# Minibinder substitutions against a bacterial ABM domain-containing protein

Target, a bacterial ABM domain-containing protein: MLSLTVNLQVKPGHLENFLDAIKTNAERSFTDEPGCHYFDVSQDIDDDHHFMFFELYDDRDAVEDHRNAPHFKQWRKAVAEHVVPGSQKSVLAHRVFHHQ

Starting minibinder: MSFEEFLKLFKRIFGHSEEKLRKKKKITEKEMKNARARYAKVVRLAAQFVRLNNVSKEELKELEEIILRQEEVLEELKKKQ

Backbone model:
């Protein structure tokens, strides 16, 4: 299992459009990608323009499928419009431990 | 989430993939991997839904039938590798 952790800042005045876009990307990732098992979207309680994603994939092939998906291509356009340039940081990692 | 919403989620996850794969004479290793991943995802979601909600006897029966049908589909697909 591979986890993907994302941090980003939303541009001032873009929250509604950002939320619409990430909701679609998260929902379609979960339903349409067999290898996507989790897609959690969190908003920082101290900075309402700071968002964090936690995503869970079977392996690198599943991550590649995600990056080639139509909903991900639409998501990249939304990032260009609504996310502060250079603010997105992503880390792909092995899942060492989890609760069952 | 309501039981009806949960069933729509199952339908979305499986989509048309099962029927398309069942019509093929042979399936790829990736197609079989994806079919198993969809099954595993649905089993986990069903178990979670039952733990977190008041599920009727009728609803439990419906979930069990869906899961058993998917197990049969997986055994059928395994023979096509």
């Amino acid at each position: 299992m591979l986890s993907l952790t994302v941090n980003l800042q939303v541009k001032p005045g873009h929250l509604e459009n950002f939320l619409d876009a990430i909701k679609t990307n998260a929902e379609r990732s979960f339903t349409d990608e067999p290898g996507c098992h989790y897609f959690d979207v969190s908003q920082d309680i101290d900075d309402d323009h700071h968002f964090m994603f936690f995503e869970l994939y079977d392996d690198r092939d599943a991550v590649e499928d995600h990056r080639n998906a139509p909903h991900f291509k639409q998501w990249r356009k939304a990032v260009a419009e609504h996310v502060v340039p250079g603010s997105q940081k992503s880390v792909l990692a092995h899942r060492v431990f989890h609760h069952q | 989430m309501s039981f009806e919403e949960f069933l729509k989620l199952f339908k979305r996850i499986f989509g048309h993939s099962e029927e398309k794969l069942r019509k093929k004479k042979k399936i790829t290793e990736k197609e079989m991997k994806n079919a198993r991943a969809r099954y595993a995802k649905v089993v986990r979601l069903a178990a979670q839904f039952v733990r977190l909600n008041n599920v009727s006897k009728e609803e439990l029966k419906e979930l069990e039938e869906i899961i058993l049908r998917q197990e049969e589909v997986l055994e059928e697909l395994k023979k096509k590798q």

All structures and effects described here were computed by a predictive model, not measured.

## Around the target's Phe30 and Thr31

Step 1 made Ile13→Gln in helix 1 of the starting binder, the initial baseline. Ile13 had rested against target Thr31. Predicted affinity showed a large decline, and the model could not place the variant reliably. A polar amide probably substituted poorly for the nonpolar contact.

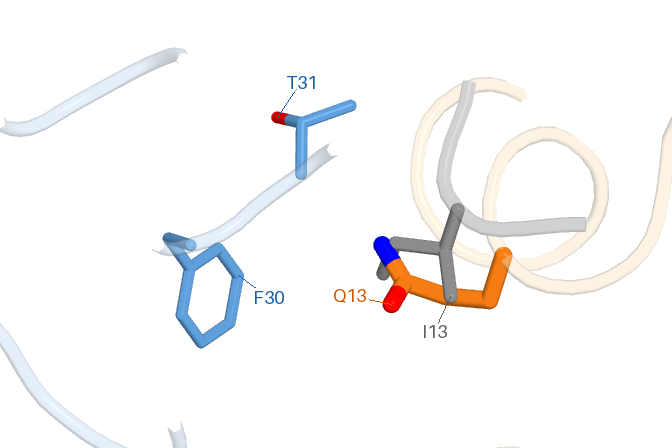
Ile13→Gln near target Phe30 and Thr31, with the old side chain gray, the new one orange and target residues blue. The close-ups each come from a single predicted structure, whose polar contacts are dashed; the text follows the consensus of the predictions, so the two can differ.

Step 2 made Lys41→Gln in binder helix 2. The lysine had lain against target Phe30 and hydrogen-bonded to the backbone of target Phe30, Glu33 and Cys36. Judged against the baseline, the modelled hold was far looser, with no dependable pose. Shorter and neutral, glutamine presumably could not engage those backbone carbonyls together.

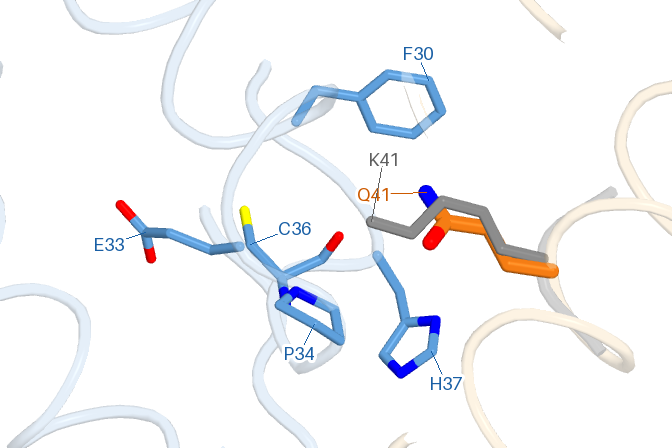
Lys41→Gln, overlaid on the baseline pose, with target Phe30, Glu33 and Cys36.

In step 3, Leu9→Trp enlarged a helix 1 residue that had only grazed target Thr31. With tryptophan introduced, predicted binding declined. The binder's placement became uncertain, perhaps because the indole needed more room than this edge offered.

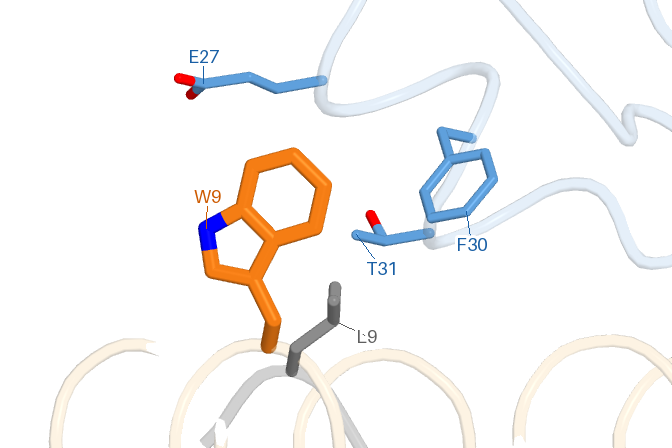
Leu9→Trp with target Glu27, Phe30 and Thr31.

Step 4 combined Arg12→Asn in helix 1 with Arg38→Lys in helix 2. Arg12 had salt-bridged to target Asp32, hydrogen-bonded to target Thr31, and leaned on both Thr31 and the target's like-charged Arg28. Arg38 had contacted target Pro34. Computed affinity fell far below the baseline, and no clear pose emerged. Losing Arg12's polar contacts was a plausible cause, but neither substitution was tested alone.

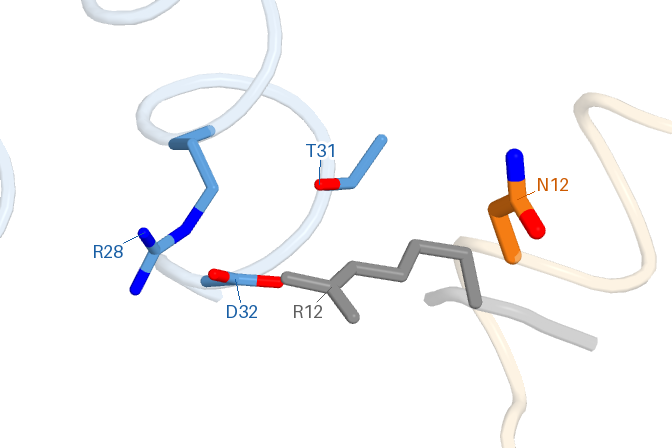
Arg12→Asn with target Arg28, Thr31 and Asp32.

Step 5 paired Asn34→Val, at a helix 2 contact with target Pro34, and Lys41→Pro, at the backbone-binding lysine. The predicted hold was much looser, and the docking was unresolved. Proline cannot donate lysine's hydrogen bonds and may have distorted the helix, although the valine could also have contributed.

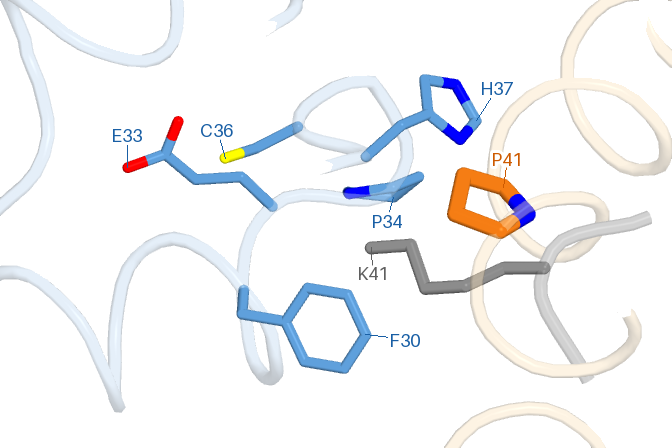
Lys41→Pro, overlaid on the baseline pose, with target Phe30, Glu33 and Cys36.

Step 6 tried Ile13→Tyr at the binder's contact with target Thr31. Modelled binding declined sharply, leaving no trustworthy pose. Together with the glutamine result, this suggested that the site suited a compact aliphatic side chain.

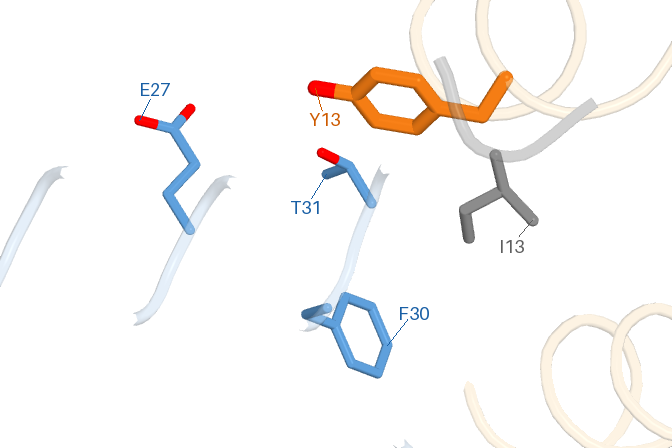
Ile13→Tyr with target Glu27, Phe30 and Thr31.

Step 7 made Leu9→Ile, where the leucine had brushed target Thr31. Predicted affinity showed no real departure from the baseline, and the substitution was not kept. Isoleucine lightly touched target Phe30 and Thr31, so a similarly sized hydrocarbon apparently served about equally well.

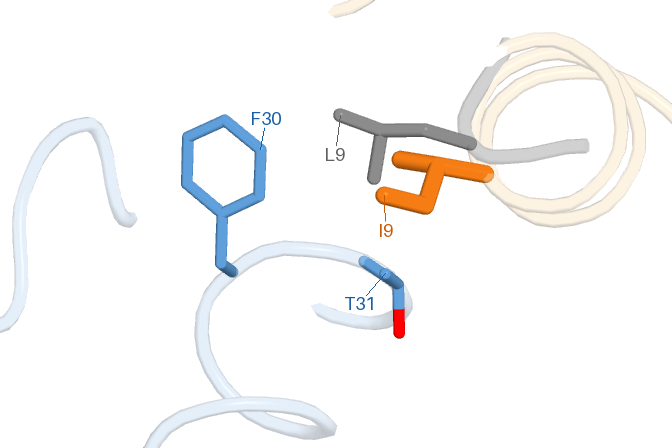
Leu9→Ile with target Phe30 and Thr31.

Step 8 introduced Lys30→Tyr and Lys41→Tyr in helix 2. Lys30 had formed salt bridges with target Asp61 and Asp65, while Lys41 had bonded to the target backbone. The computed hold was far looser than the baseline's, with no reliable placement. Removing either positive charge could have been responsible.

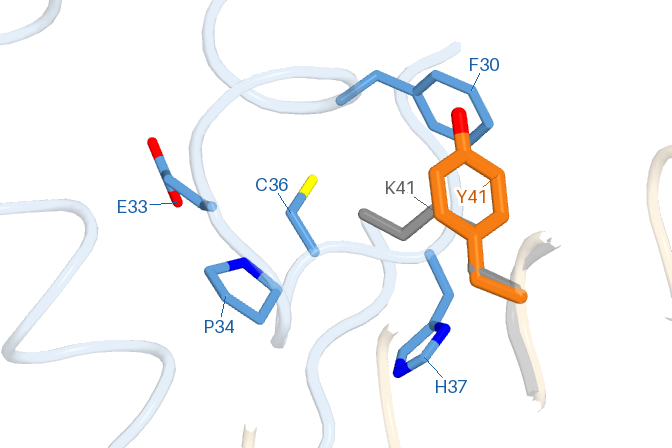
Lys41→Tyr, overlaid on the baseline pose, with target Phe30, Glu33 and Cys36.

Step 9 made Arg44→Glu and Leu45→Phe further along helix 2. Arg44 had hydrogen-bonded to target His37, and Leu45 had sat against target Phe30. With both introduced, predicted binding dropped steeply and the pose became uncertain. Glutamate may have been repelled by the acidic target surface, or the larger ring may have crowded Phe30; the effects were not separated.

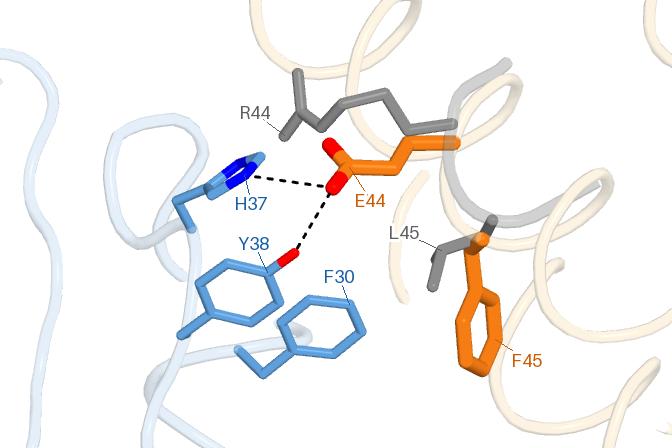
Arg44→Glu and Leu45→Phe with target Phe30, His37 and Tyr38.

## The target's Pro34 loop and nearby aspartates

Step 10, still from the starting design, made Asn34→Tyr where the asparagine had met target Pro34. Predicted affinity declined from the baseline. No dependable contacts could be read, but the ring may have been too bulky beside the loop.

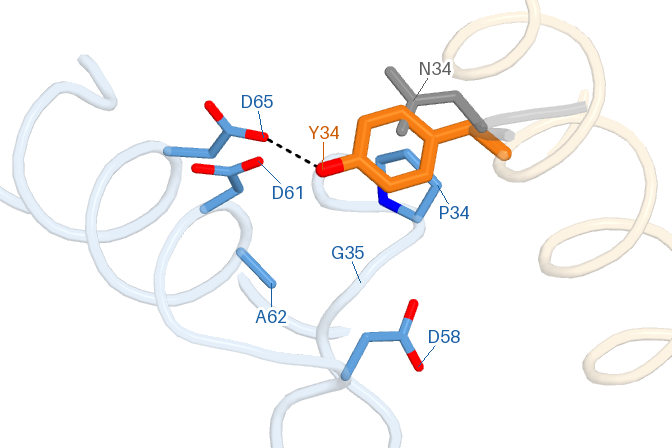
Asn34→Tyr with target Pro34, Gly35, Asp58 and Asp61.

In step 11, Lys33→Glu reversed a helix 2 charge that had paired with target Asp59 and Asp61. The modelled hold was far looser, and the binder had no well-defined position. A carboxylate facing these aspartates would be expected to turn attraction into repulsion.

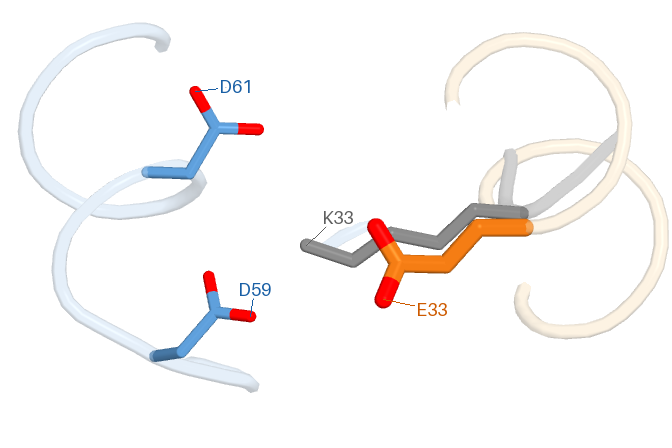
Lys33→Glu, overlaid on the baseline pose, with target Asp59 and Asp61.

Step 12 tested Asn34→Val alone at the contact with target Pro34. Predicted binding declined greatly, without a credible pose, so valine was damaging even without the proline of step 5. Its β-branched side chain, which forks next to the backbone, may have fitted this helical position poorly.

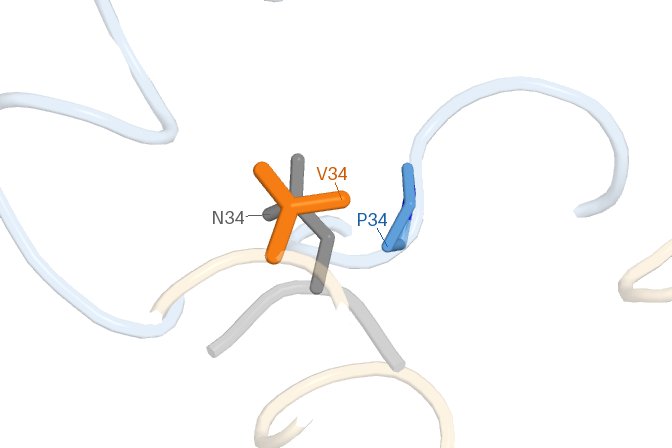
Asn34→Val with target Pro34.

Step 13 made Lys41→His, replacing the lysine that reached the backbone of target Phe30, Glu33 and Cys36. Computed affinity showed a large decline, and the complex was poorly defined. Like glutamine, histidine is shorter than lysine and largely uncharged, suggesting that the site needed reach, positive charge or both.

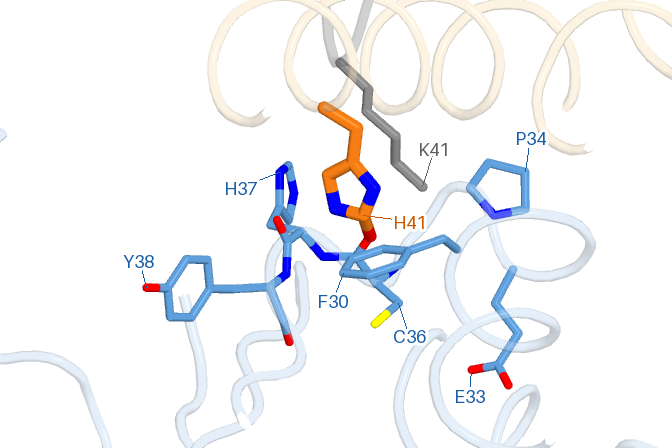
Lys41→His with target Phe30, Glu33, Cys36 and His37.

Step 14 placed Asn34→Thr at the residue lying against target Pro34. Compared with the baseline, the predicted hold was much looser, with no settled pose. Polar threonine fared like valine, and both fared worse than tyrosine, pointing to β-branching as a likelier problem than lost polarity.

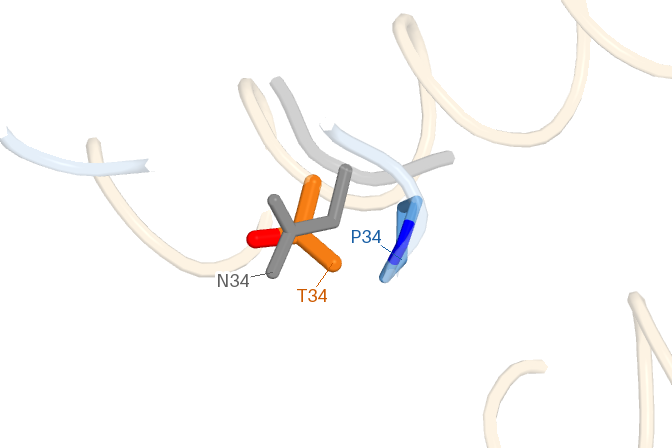
Asn34→Thr with target Pro34.

Step 15 made Ala37→Asn in helix 2, where the alanine's methyl had touched target Pro34. With asparagine introduced, predicted binding improved, and the variant became the baseline. Asn37 nestled against target Pro34 and His37, and hydrogen-bonded to the Pro34 backbone and target Asp58. Elsewhere, binder Lys33 gained contact with target Asp58, and binder Arg44 with target Phe30. The amide probably helped by reaching polar partners unavailable to alanine.

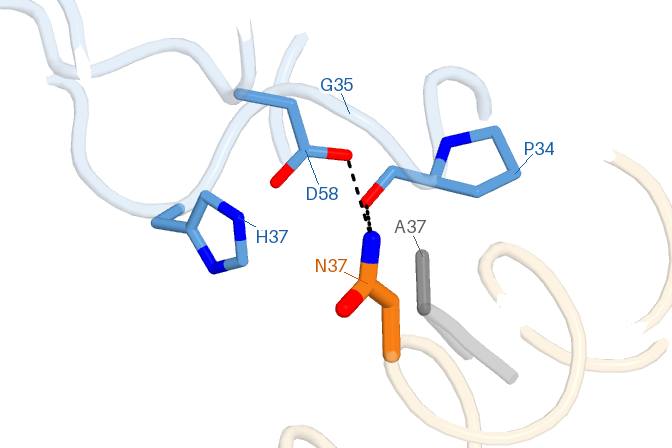
Ala37→Asn with target Pro34, Gly35, His37 and Asp58.

## Binder positions outside the contact patch

Step 16 added Phe10→Glu in helix 1 and Val50→Ile in helix 2. Neither original residue had consistently contacted the target. Predicted affinity improved over the baseline, and both substitutions were carried forward. The new residues made no lasting target contact either, so the contacts did not explain the gain, and neither substitution could be credited alone.

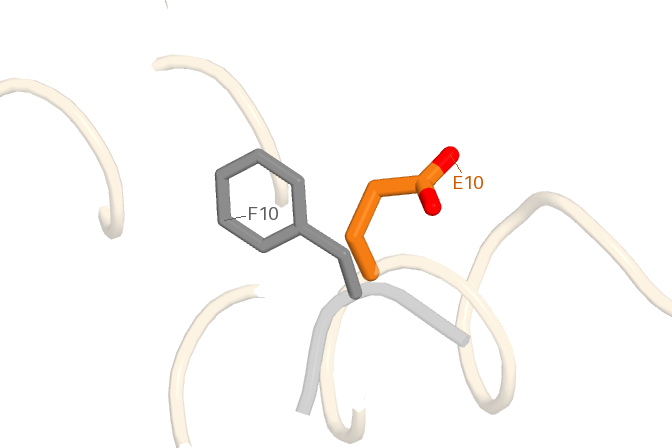
Phe10→Glu, with no target residue close enough to draw.

Step 17 made His16→Pro and Lys20→Glu, at helix 1 positions also lacking regular target contact. The modelled hold was firmer, and both joined the baseline. Pro16 and Glu20 likewise stayed off the interface. An indirect effect on the binder's shape was possible, but the contacts offered no explanation.

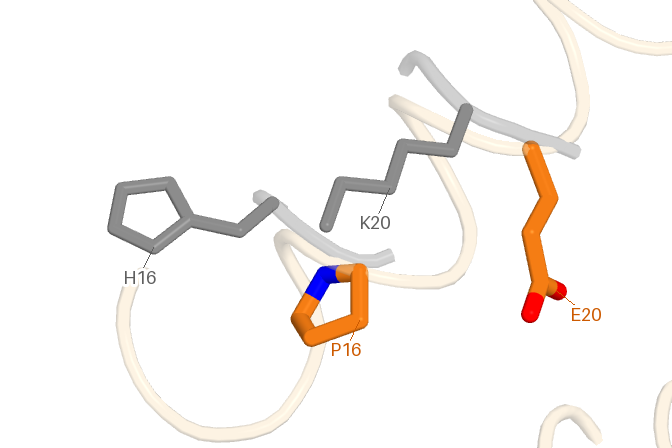
His16→Pro and Lys20→Glu, with no target residue close enough to draw.

## The binder's contact face

Step 18 combined Ile13→Met, at the contact with target Thr31, and Lys41→Tyr, at the lysine bonded to the target backbone. Predicted binding declined sharply, no reliable pose remained, and the pair was dropped. Loss of the lysine fitted the earlier results, though methionine's share was unknown.

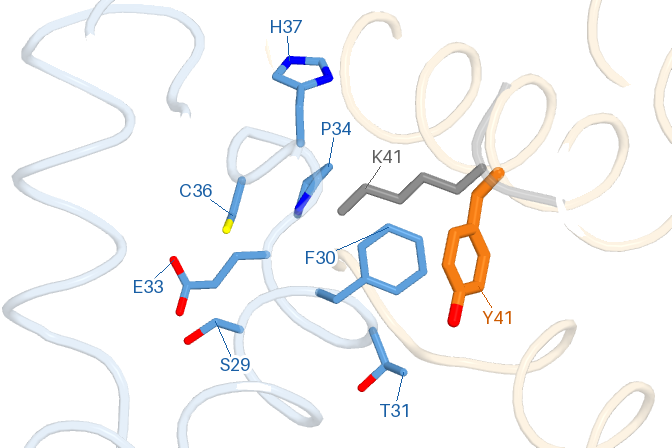
Lys41→Tyr, overlaid on the baseline pose, with target Phe30, Glu33, Pro34 and Cys36.

Step 19 made Lys33→Thr and Arg38→Ser. In this baseline, Lys33 had lain against target Asp58 and salt-bridged to it, while Arg38 had rested on target Pro34. Computed affinity fell far below the baseline, and neither substitution was kept. Thr33 only skimmed Asp58, and Ser38 scarcely reached Pro34. The short, neutral side chains probably gave up both packing and charge attraction, in proportions this pair could not reveal.

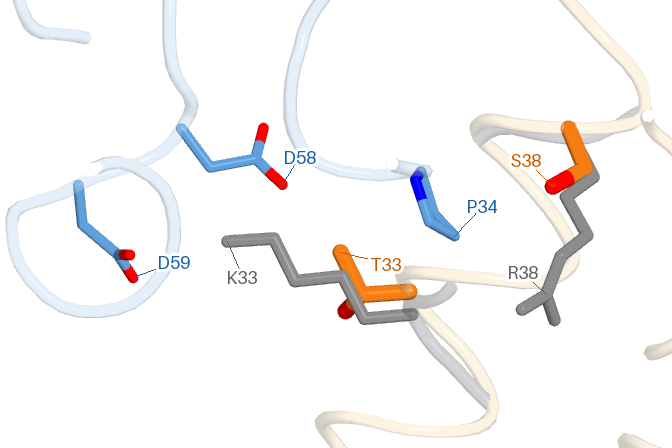
Lys33→Thr and Arg38→Ser with target Pro34, Asp58 and Asp59.

## The whole interface

The best design came from step 17 and carried Phe10→Glu, His16→Pro, Lys20→Glu, Ala37→Asn and Val50→Ile. It was predicted to bind far better than the start, with a confidently modelled interface.

Final minibinder: MSFEEFLKLEKRIFGPSEEELRKKKKITEKEMKNARNRYAKVVRLAAQFIRLNNVSKEELKELEEIILRQEEVLEELKKKQ

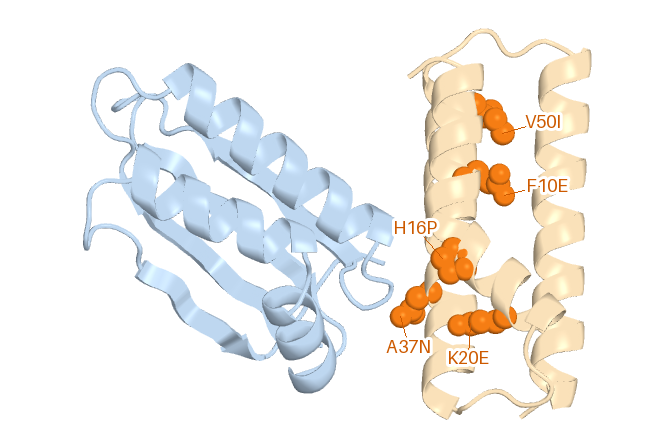
The final complex, with the target pale blue, the binder pale orange and side chains that differ from the start as orange spheres.

The predictions favored a positively charged helix 2 face along the target's Pro34 loop. Binder Lys41 bonded to the backbone of target Phe30, Glu33 and Cys36, and every variant lacking it fared far worse. Binder Lys30 and Lys33 paired with target Asp65 and Asp58. Around target Pro34, asparagine was preferred at binder positions 34 and 37, the latter being the only gain traced to a single substitution. On helix 1, compact aliphatic side chains were favored near target Thr31: isoleucine at 13, and leucine or isoleucine at 9.

The favored design also kept binder Arg12 against target Asp32, Arg38 against target Pro34, and Arg44 and Leu45 against target Phe30, although these, like Lys30, were changed only in pairs. The predictions argued against replacing Lys41, putting an acid at 33, using β-branched residues at 34, or placing large aromatics at 9, 13 or 34. Added glutamates appeared in improved designs only away from the contact face.